Scientist: The target is an iron permease from Gammaproteobacteria, or possibly one domain of it: MKKHVLWILLVVITSTVIANESSWLTVAEAVVKHIDEAEAAYAKGDSTEAKRAVVSAYFGVFEDRKMEAAMRMELGAKHTYLVEKNFGKFRKAIQQNAGAEQVALIAEEIRLAMRRDALLLDQAGIPLEVFKVNQ

The starting design is an 82-residue minibinder: MSPVDIVREVAEELFEEVEEATDEDEYDKAMDRAYDEMFDLLKALAASGISPEEIEALREEMEDYFFEAQKSKRREFWLEDD

Co-folded model of the target and the binder:
């Protein structure tokens, strides 16, 4: 009497959990990983690699995986430019050897913005696939 | 010339300032100014009775201009640095 009802409930619960996972948060965490790598390289004295990692975070993930485009459409172009400006500020602080405290403050600003904006995009229901089709 | 046409001409001048930037600091200043002036102009159009739909369409048009310059300059300054 009761085995098929339990299986249906398990399938529904599993599907609901999978459907609730953030897709933009995954992109944001990929950006954050590159930001972590940049900060770590800076701490080891490798400013060239640190700057390359910041550029990779922006062009290789944020732009390439369309988070920049989604943010421009949903959160606004000025908001998105101000995020771009923070990547530039991070790169500049590394280039100018501003010190571990300043570099860490800017890295954290980027991490928080990435995670906050990813949640806003997911809440708005913006699918990842919308921006892949037309260039 | 309509008020919308005047705003387009000002946007083209702001776009040129971004394109003429020769370093990242000039680029940042030009972009900051471009967005500040654009929103002031759109606010003035709204106050003159231009519909919200028309304001939104013009904003998107102007932002597309700035985005292309922004993308080009970003690559220039960040990818050409050794």
């Amino acid at each position: 009497m009761k085995k098929h009802v339990l299986w249906i409930l398990l399938v529904v619960i599993t599907s609901t959990v999978i459907a609730n996972e953030s897709s933009w948060l995954t992109v944001a965490e990929a950006v954050v990983k590159h930001i972590d790598e940049a900060e770590a390289a800076y701490a080891k004295g490798d400013s060239t690699e640190a700057k390359r990692a910041v550029v990779s975070a922006y062009f290789g993930v944020f732009e390439d995986r369309k988070m920049e485009a989604a943010m421009r459409m949903e959160l606004g172009a000025k908001h998105t430019y101000l995020v771009e400006k923070n990547f530039g500020k991070f790169r500049k602080a590394i280039q100018q050897n501003a010190g571990a405290e300043q570099v860490a403050l800017i890295a954290e600003e980027i991490r928080l913005a990435m995670r906050r904006d990813a949640l806003l995009l997911d809440q708005a229901g913006i699918p990842l696939e919308v921006f892949k089709v037309n260039q | 010339m309509s008020p919308v046409d005047i705003v387009r001409e000002v946007a083209e001048e702001l776009f040129e300032e971004v394109e003429e930037a020769t370093d990242e600091d000039e680029y940042d200043k030009a972009m900051d100014r471009a967005y500040d002036e654009m929103f002031d102009l759109l606010k003035a159009l709204a106050a003159s009775g231009i519909s919200p739909e028309e304001i939104e369409a013009l904003r998107e048009e102007m932002e597309d201009y700035f985005f292309e310059a922004q993308k080009s300059k970003r690559r220039e300054f960040w990818l050409e640095d050794d």

Where does it sit?

Colleague: Its second and third helices lie against a helical surface of the target that mixes aromatic and charged residues. All the structures and outcomes here are computed predictions, unverified by experiment.

Scientist: Does F67Y strengthen the binder's hold?

Colleague: No, predicted binding stays roughly where it was. Phe67, on binder helix 3, rests against target Arg72. Tyrosine keeps that contact and adds packing and a hydrogen bond with target Glu68, to no evident benefit. The starting design remains the parent sequence.

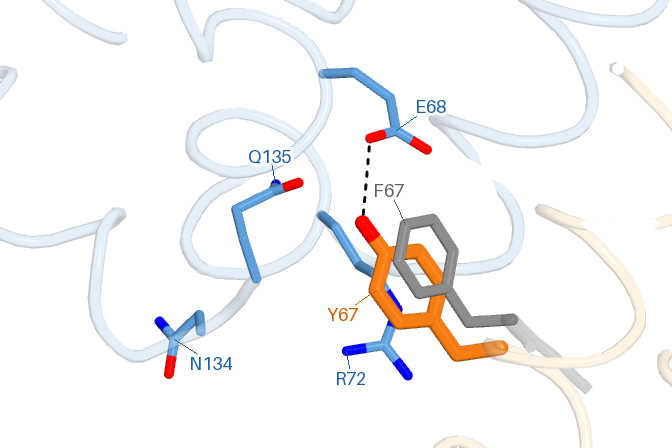
F67Y, with the old side chain gray, the new one orange, and target residues, including Glu68 and Arg72, blue. Throughout, dashed lines are the polar contacts of just the one model drawn; only those that persist from model to model count as bonds in the text.

Scientist: Does the E63R variant hold on more tightly?

Colleague: Seemingly not; its modelled grip loosens sharply. Binder Glu63, on helix 3, lies against target Ala77. Arginine does too, but it brings a positive charge close to target Arg72, which probably repels it. Binder Tyr27 also loses its hydrogen bond to target Glu84.

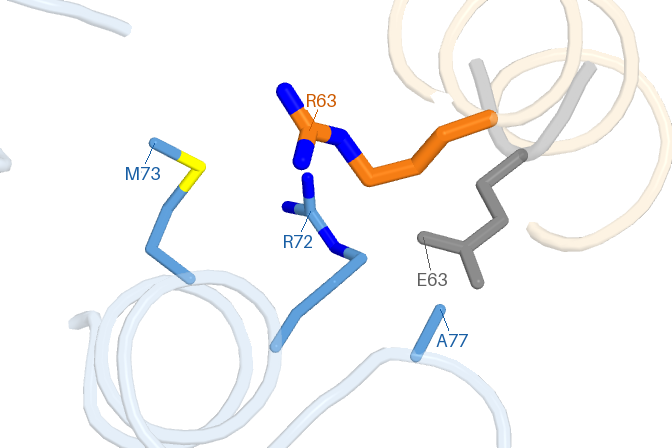
E63R beside target Arg72, Met73 and Ala77.

Scientist: Would D28G, R74K, R75Y and F77K together disrupt binding?

Colleague: Yes, predicted binding is badly disrupted, and no reliable pose emerges. In the parent sequence, Arg74 forms salt bridges with target Glu63, Glu68 and Glu84, while Arg75 meets target Phe59 and Glu63. Replacing both arginines may unravel that network, though glycine could also destabilize helix 2.

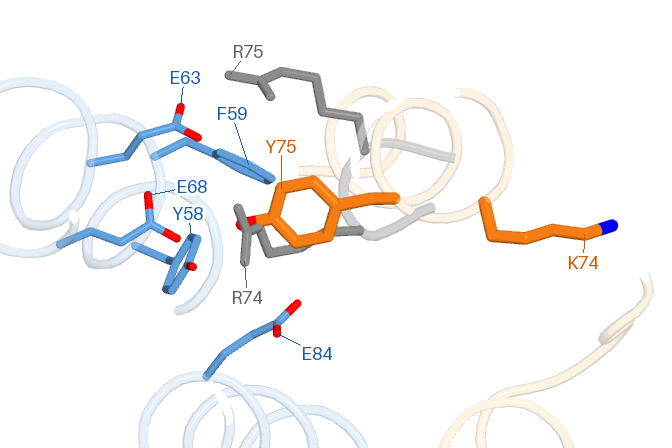
R75Y and R74K laid onto the parent's pose, near target Phe59, Glu63, Glu68 and Glu84.

Scientist: Is combining D25N, E63D, F77L and W78F bad news for binding?

Colleague: Yes, computed binding suffers greatly, and the binder's placement becomes uncertain. Its Trp78, on helix 3, normally nestles among target Tyr58, Phe59, Phe87, Gly88 and Arg91, a space phenylalanine may underfill. D25N also removes the charge that pairs with target Lys92, so the blame can't be assigned.

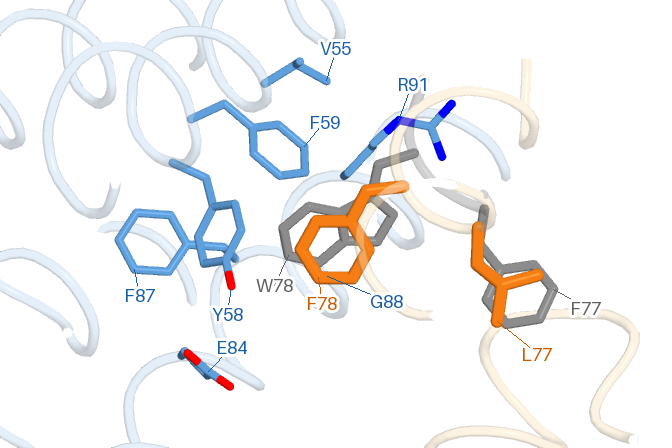
W78F and F77L near target Tyr58, Phe59, Phe87 and Arg91.

Scientist: If the binder carried Y27P, D32E, F77Y and L79M, would binding get stronger?

Colleague: No, it is expected to weaken greatly, with no dependable pose. On the parent's helix 2, Tyr27 hydrogen-bonds to target Glu84, and Asp32 engages target Tyr81 and Lys85. Proline can't make that hydrogen bond and tends to break helices, making it a plausible but unproven culprit.

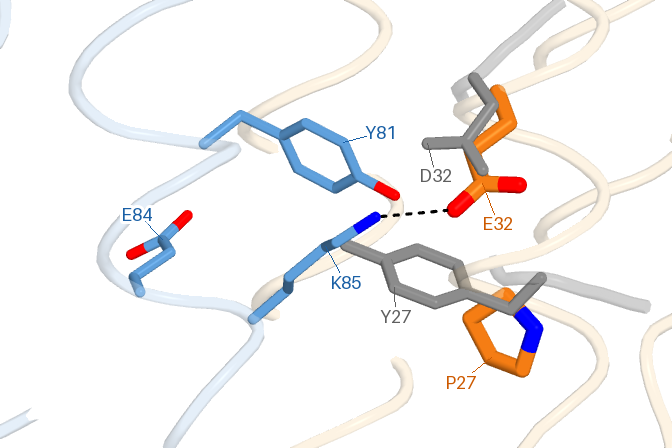
D32E and Y27P with target Tyr81, Glu84 and Lys85.

Scientist: Does D28F strengthen the hold on the target?

Colleague: Yes, it strengthens predicted binding. Asp28, on binder helix 2, offers only a backbone hydrogen bond to target Tyr81. Phenylalanine retains it and lays its ring against target Tyr81, Lys85 and Gly88. Glycine's lack of a side chain probably leaves room to bury the ring. This variant becomes the parent sequence.

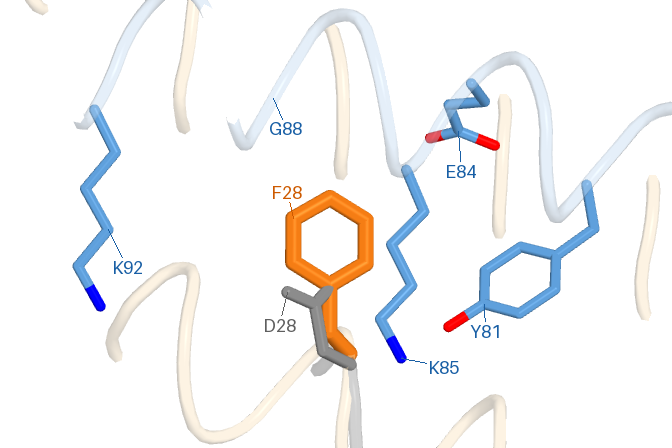
D28F with target Tyr81, Lys85 and Gly88.

Scientist: Does a variant with A11L, Y35F, E63D and E80A hold on more tightly?

Colleague: Seemingly yes, by the prediction. Binder Phe35 gives up tyrosine's hydrogen bond to the backbone of target Ala77 but still covers target Ala77, Lys78 and Tyr81. Binder Asp63 keeps glutamate's contacts with target Arg72 and Ala77, while positions 11 and 80 make no lasting contact before or after. The contacts don't explain the gain. All four substitutions enter the parent sequence.

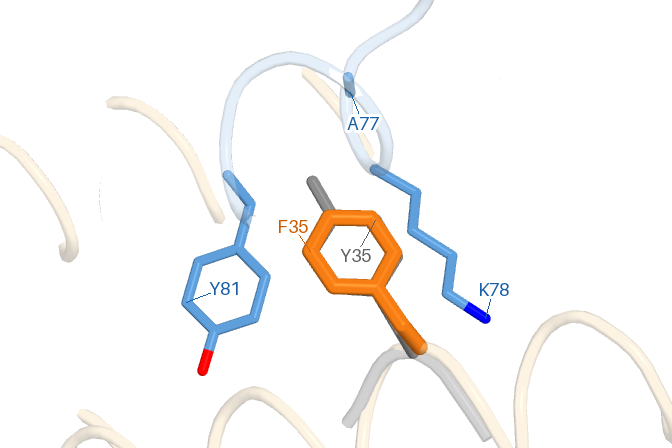
Y35F beside target Ala77, Lys78 and Tyr81.

Scientist: Would M31G, D36Q, D64E and D81A disrupt binding?

Colleague: Yes, modelled binding is disrupted. Salt bridges disappear between binder Asp36, Asp64 and Asp81 and target Lys78, Arg72 and Arg91, respectively. Glycine also gives up most of binder Met31's contact with target Tyr81. Any of these losses could contribute.

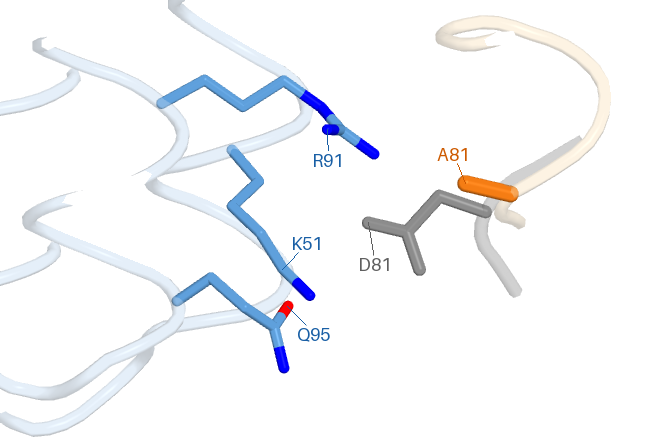
D81A near target Lys51, Arg91 and Gln95.

Scientist: Frankly, is W78M bad news?

Colleague: Yes, predicted binding suffers heavily. Methionine still reaches target Tyr58, Phe59, Phe87 and Gly88, but not Arg91, and binder Asp63 and Asp64 lose their bonds to target Arg72. A slim, flexible chain probably can't seat helix 3 as tryptophan's broad, rigid ring does.

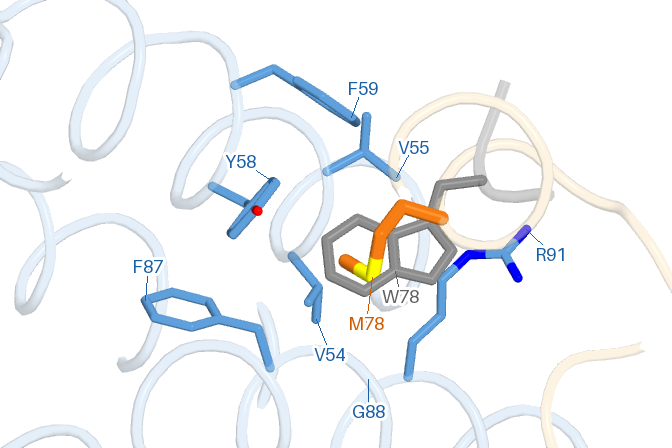
W78M among target Tyr58, Phe59, Phe87, Gly88 and Arg91.

Scientist: With F28D, M31Y, F35W and W78V, would binding get stronger?

Colleague: No, it is predicted to weaken drastically, and the binder can't be placed with confidence. This round removes the Phe28 and Trp78 rings, which both lie against target Gly88, and enlarges the side chains facing target Tyr81 from positions 31 and 35. Gaps and crowding may both matter.

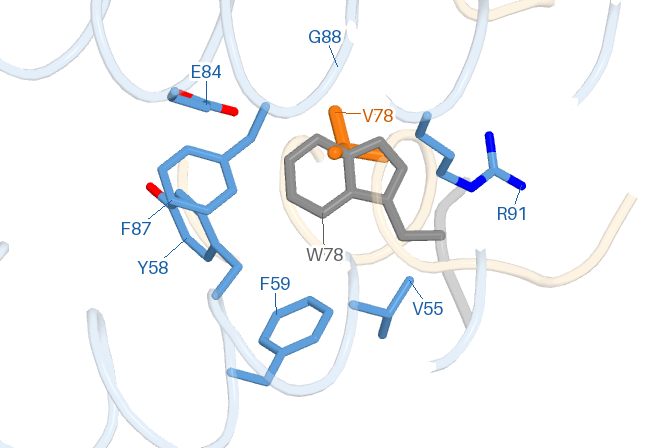
W78V laid onto the parent's pose, near target Tyr58, Phe59 and Phe87.

Scientist: Does E24Q strengthen binding?

Colleague: No, computed binding gets much weaker. Glu24, on binder helix 2, forms a salt bridge with target Arg91, whereas glutamine only grazes target Gly88. Binder Trp78 gains contacts, but Leu79 comes away from target Phe59. Since glutamine is about glutamate's size, the missing charge is the likely cause.

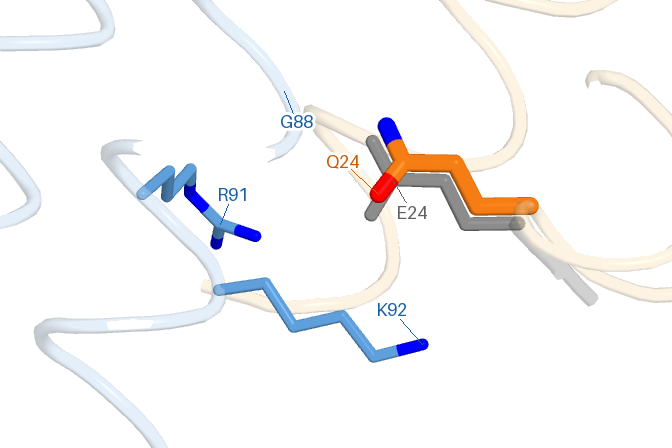
E24Q with target Gly88, Arg91 and Lys92.

Scientist: Does the D36N variant hold on more tightly?

Colleague: Seemingly not; its predicted grip loosens. Asp36, on binder helix 2, pairs with target Lys78. Asparagine has a similar shape but no charge and hardly reaches that lysine, suggesting the salt bridge is useful.

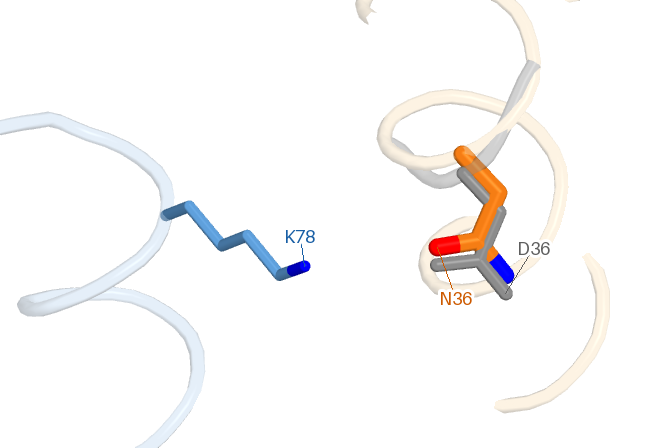
D36N beside target Lys78.

Scientist: Would F39D disrupt binding?

Colleague: Yes, modelled binding weakens. Phe39, on binder helix 2, has no persistent target contact in this parent sequence, and aspartate gains a salt bridge with target Lys78, so the contacts don't explain the decline. Perhaps the ring supports the binder's own fold.

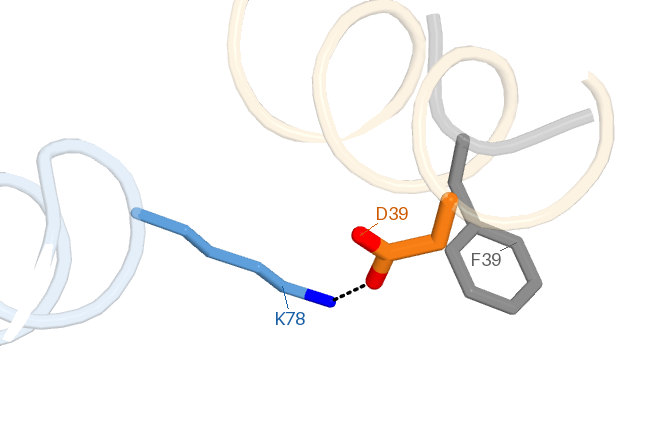
F39D beside target Lys78.

Scientist: Are E24D, F28Y, R74A and R75K bad news together?

Colleague: Yes, predicted binding suffers severely. Alanine loses binder Arg74's salt bridges to target Glu63, Glu68 and Glu84. Binder Lys75 still touches target Phe59 but doesn't pair with Glu63, although binder Lys71 now does. On helix 2, Asp24 trades target Arg91 for Lys92, and Tyr28 loses contact with target Gly88. Losing Arg74 looks costly, but this round doesn't isolate it.

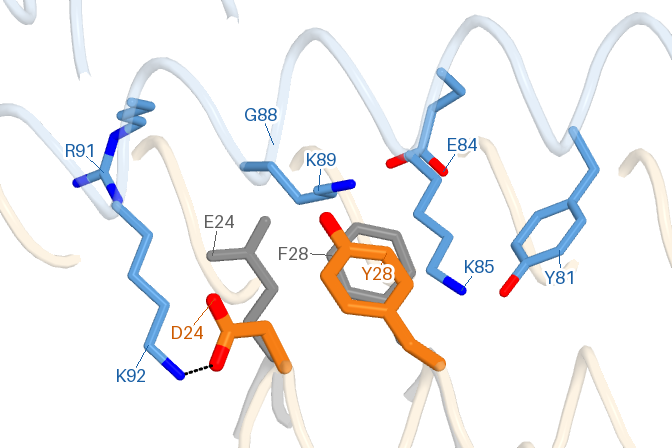
F28Y and E24D near target Tyr81, Lys85, Arg91 and Lys92.

Scientist: If the binder carried E24Q, E26S, Q70F and W78M, would binding get stronger?

Colleague: No, it is expected to weaken instead. Binder Gln24 hydrogen-bonds to target Lys92 in place of the salt bridge to Arg91. Binder Phe70 loses glutamine's hydrogen bond to target Glu84, binder Met78 meets only target Tyr58 and Glu84, and position 26 stays off the interface. The drop is smaller than with E24Q or W78M alone, so the effects don't simply add.

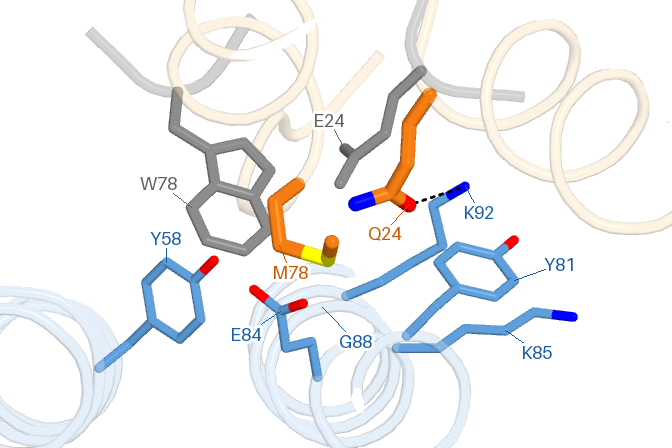
W78M and E24Q near target Tyr58, Glu84 and Lys92, with the parent laid onto the variant's pose.

Scientist: Do Y27E, F35A, R75A and F77L strengthen the hold?

Colleague: No, predicted binding gets far weaker, and the binder shifts position. Its Glu27 loses tyrosine's contact with target Glu84, possibly through repulsion. Its Ala35 only brushes target Tyr81, and its Ala75 keeps contact with target Phe59 but can't pair with Glu63. Position 77 has little contact to lose.

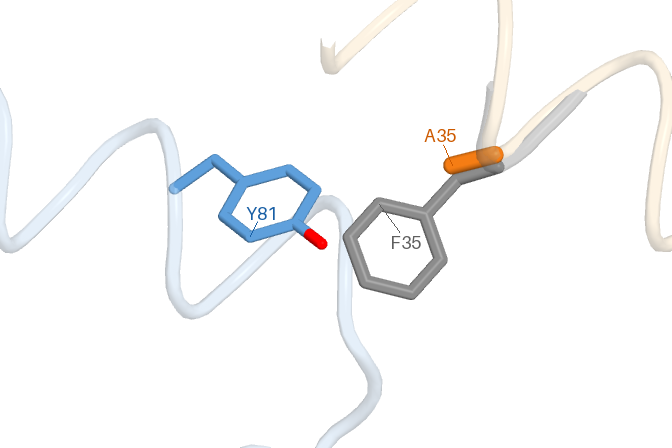
F35A beside target Tyr81, with the parent laid onto the variant's pose.

Scientist: Which design comes out best overall?

Colleague: The one carrying A11L, D28F, Y35F, E63D and E80A. Its interface is confidently modelled, and it is predicted to bind far better than the start: MSPVDIVREVLEELFEEVEEATDEDEYFKAMDRAFDEMFDLLKALAASGISPEEIEALREEMDDYFFEAQKSKRREFWLADD

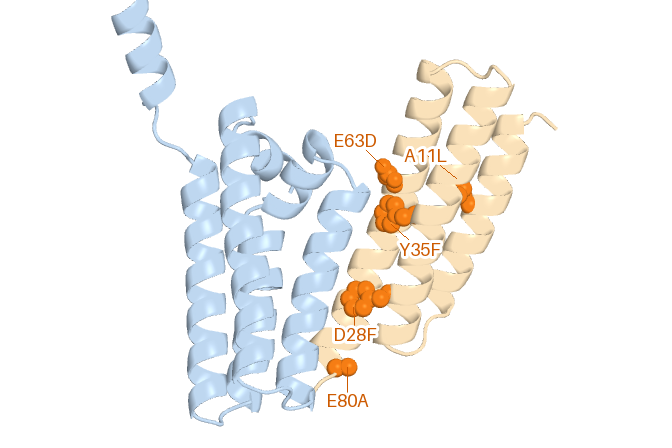
The final complex, with the target pale blue, the binder pale orange, and side chains that differ from the start as orange spheres.

Scientist: So what does this target want from a binder?

Colleague: The predictions favor an aromatic center. That means tryptophan at binder position 78 against target Tyr58, Phe59 and Phe87, and phenylalanine at 28 against target Tyr81, Lys85 and Gly88. Around it they favor acids facing the target's positive charges, especially binder Glu24 opposite Arg91 and binder Asp36 opposite Lys78.

Less directly, through combined substitutions, they favor keeping binder Arg74 and Arg75 near the target's glutamates, and binder Tyr27, Met31 and Phe35 along the helix bearing target Tyr81 and Glu84.

They disfavor shrinking Trp78, neutralizing Glu24 or Asp36, and putting arginine at binder position 63 beside target Arg72. An added polar contact isn't enough by itself: the hydrogen bond from F67Y leaves predicted binding about the same, and F39D lowers it despite a new salt bridge.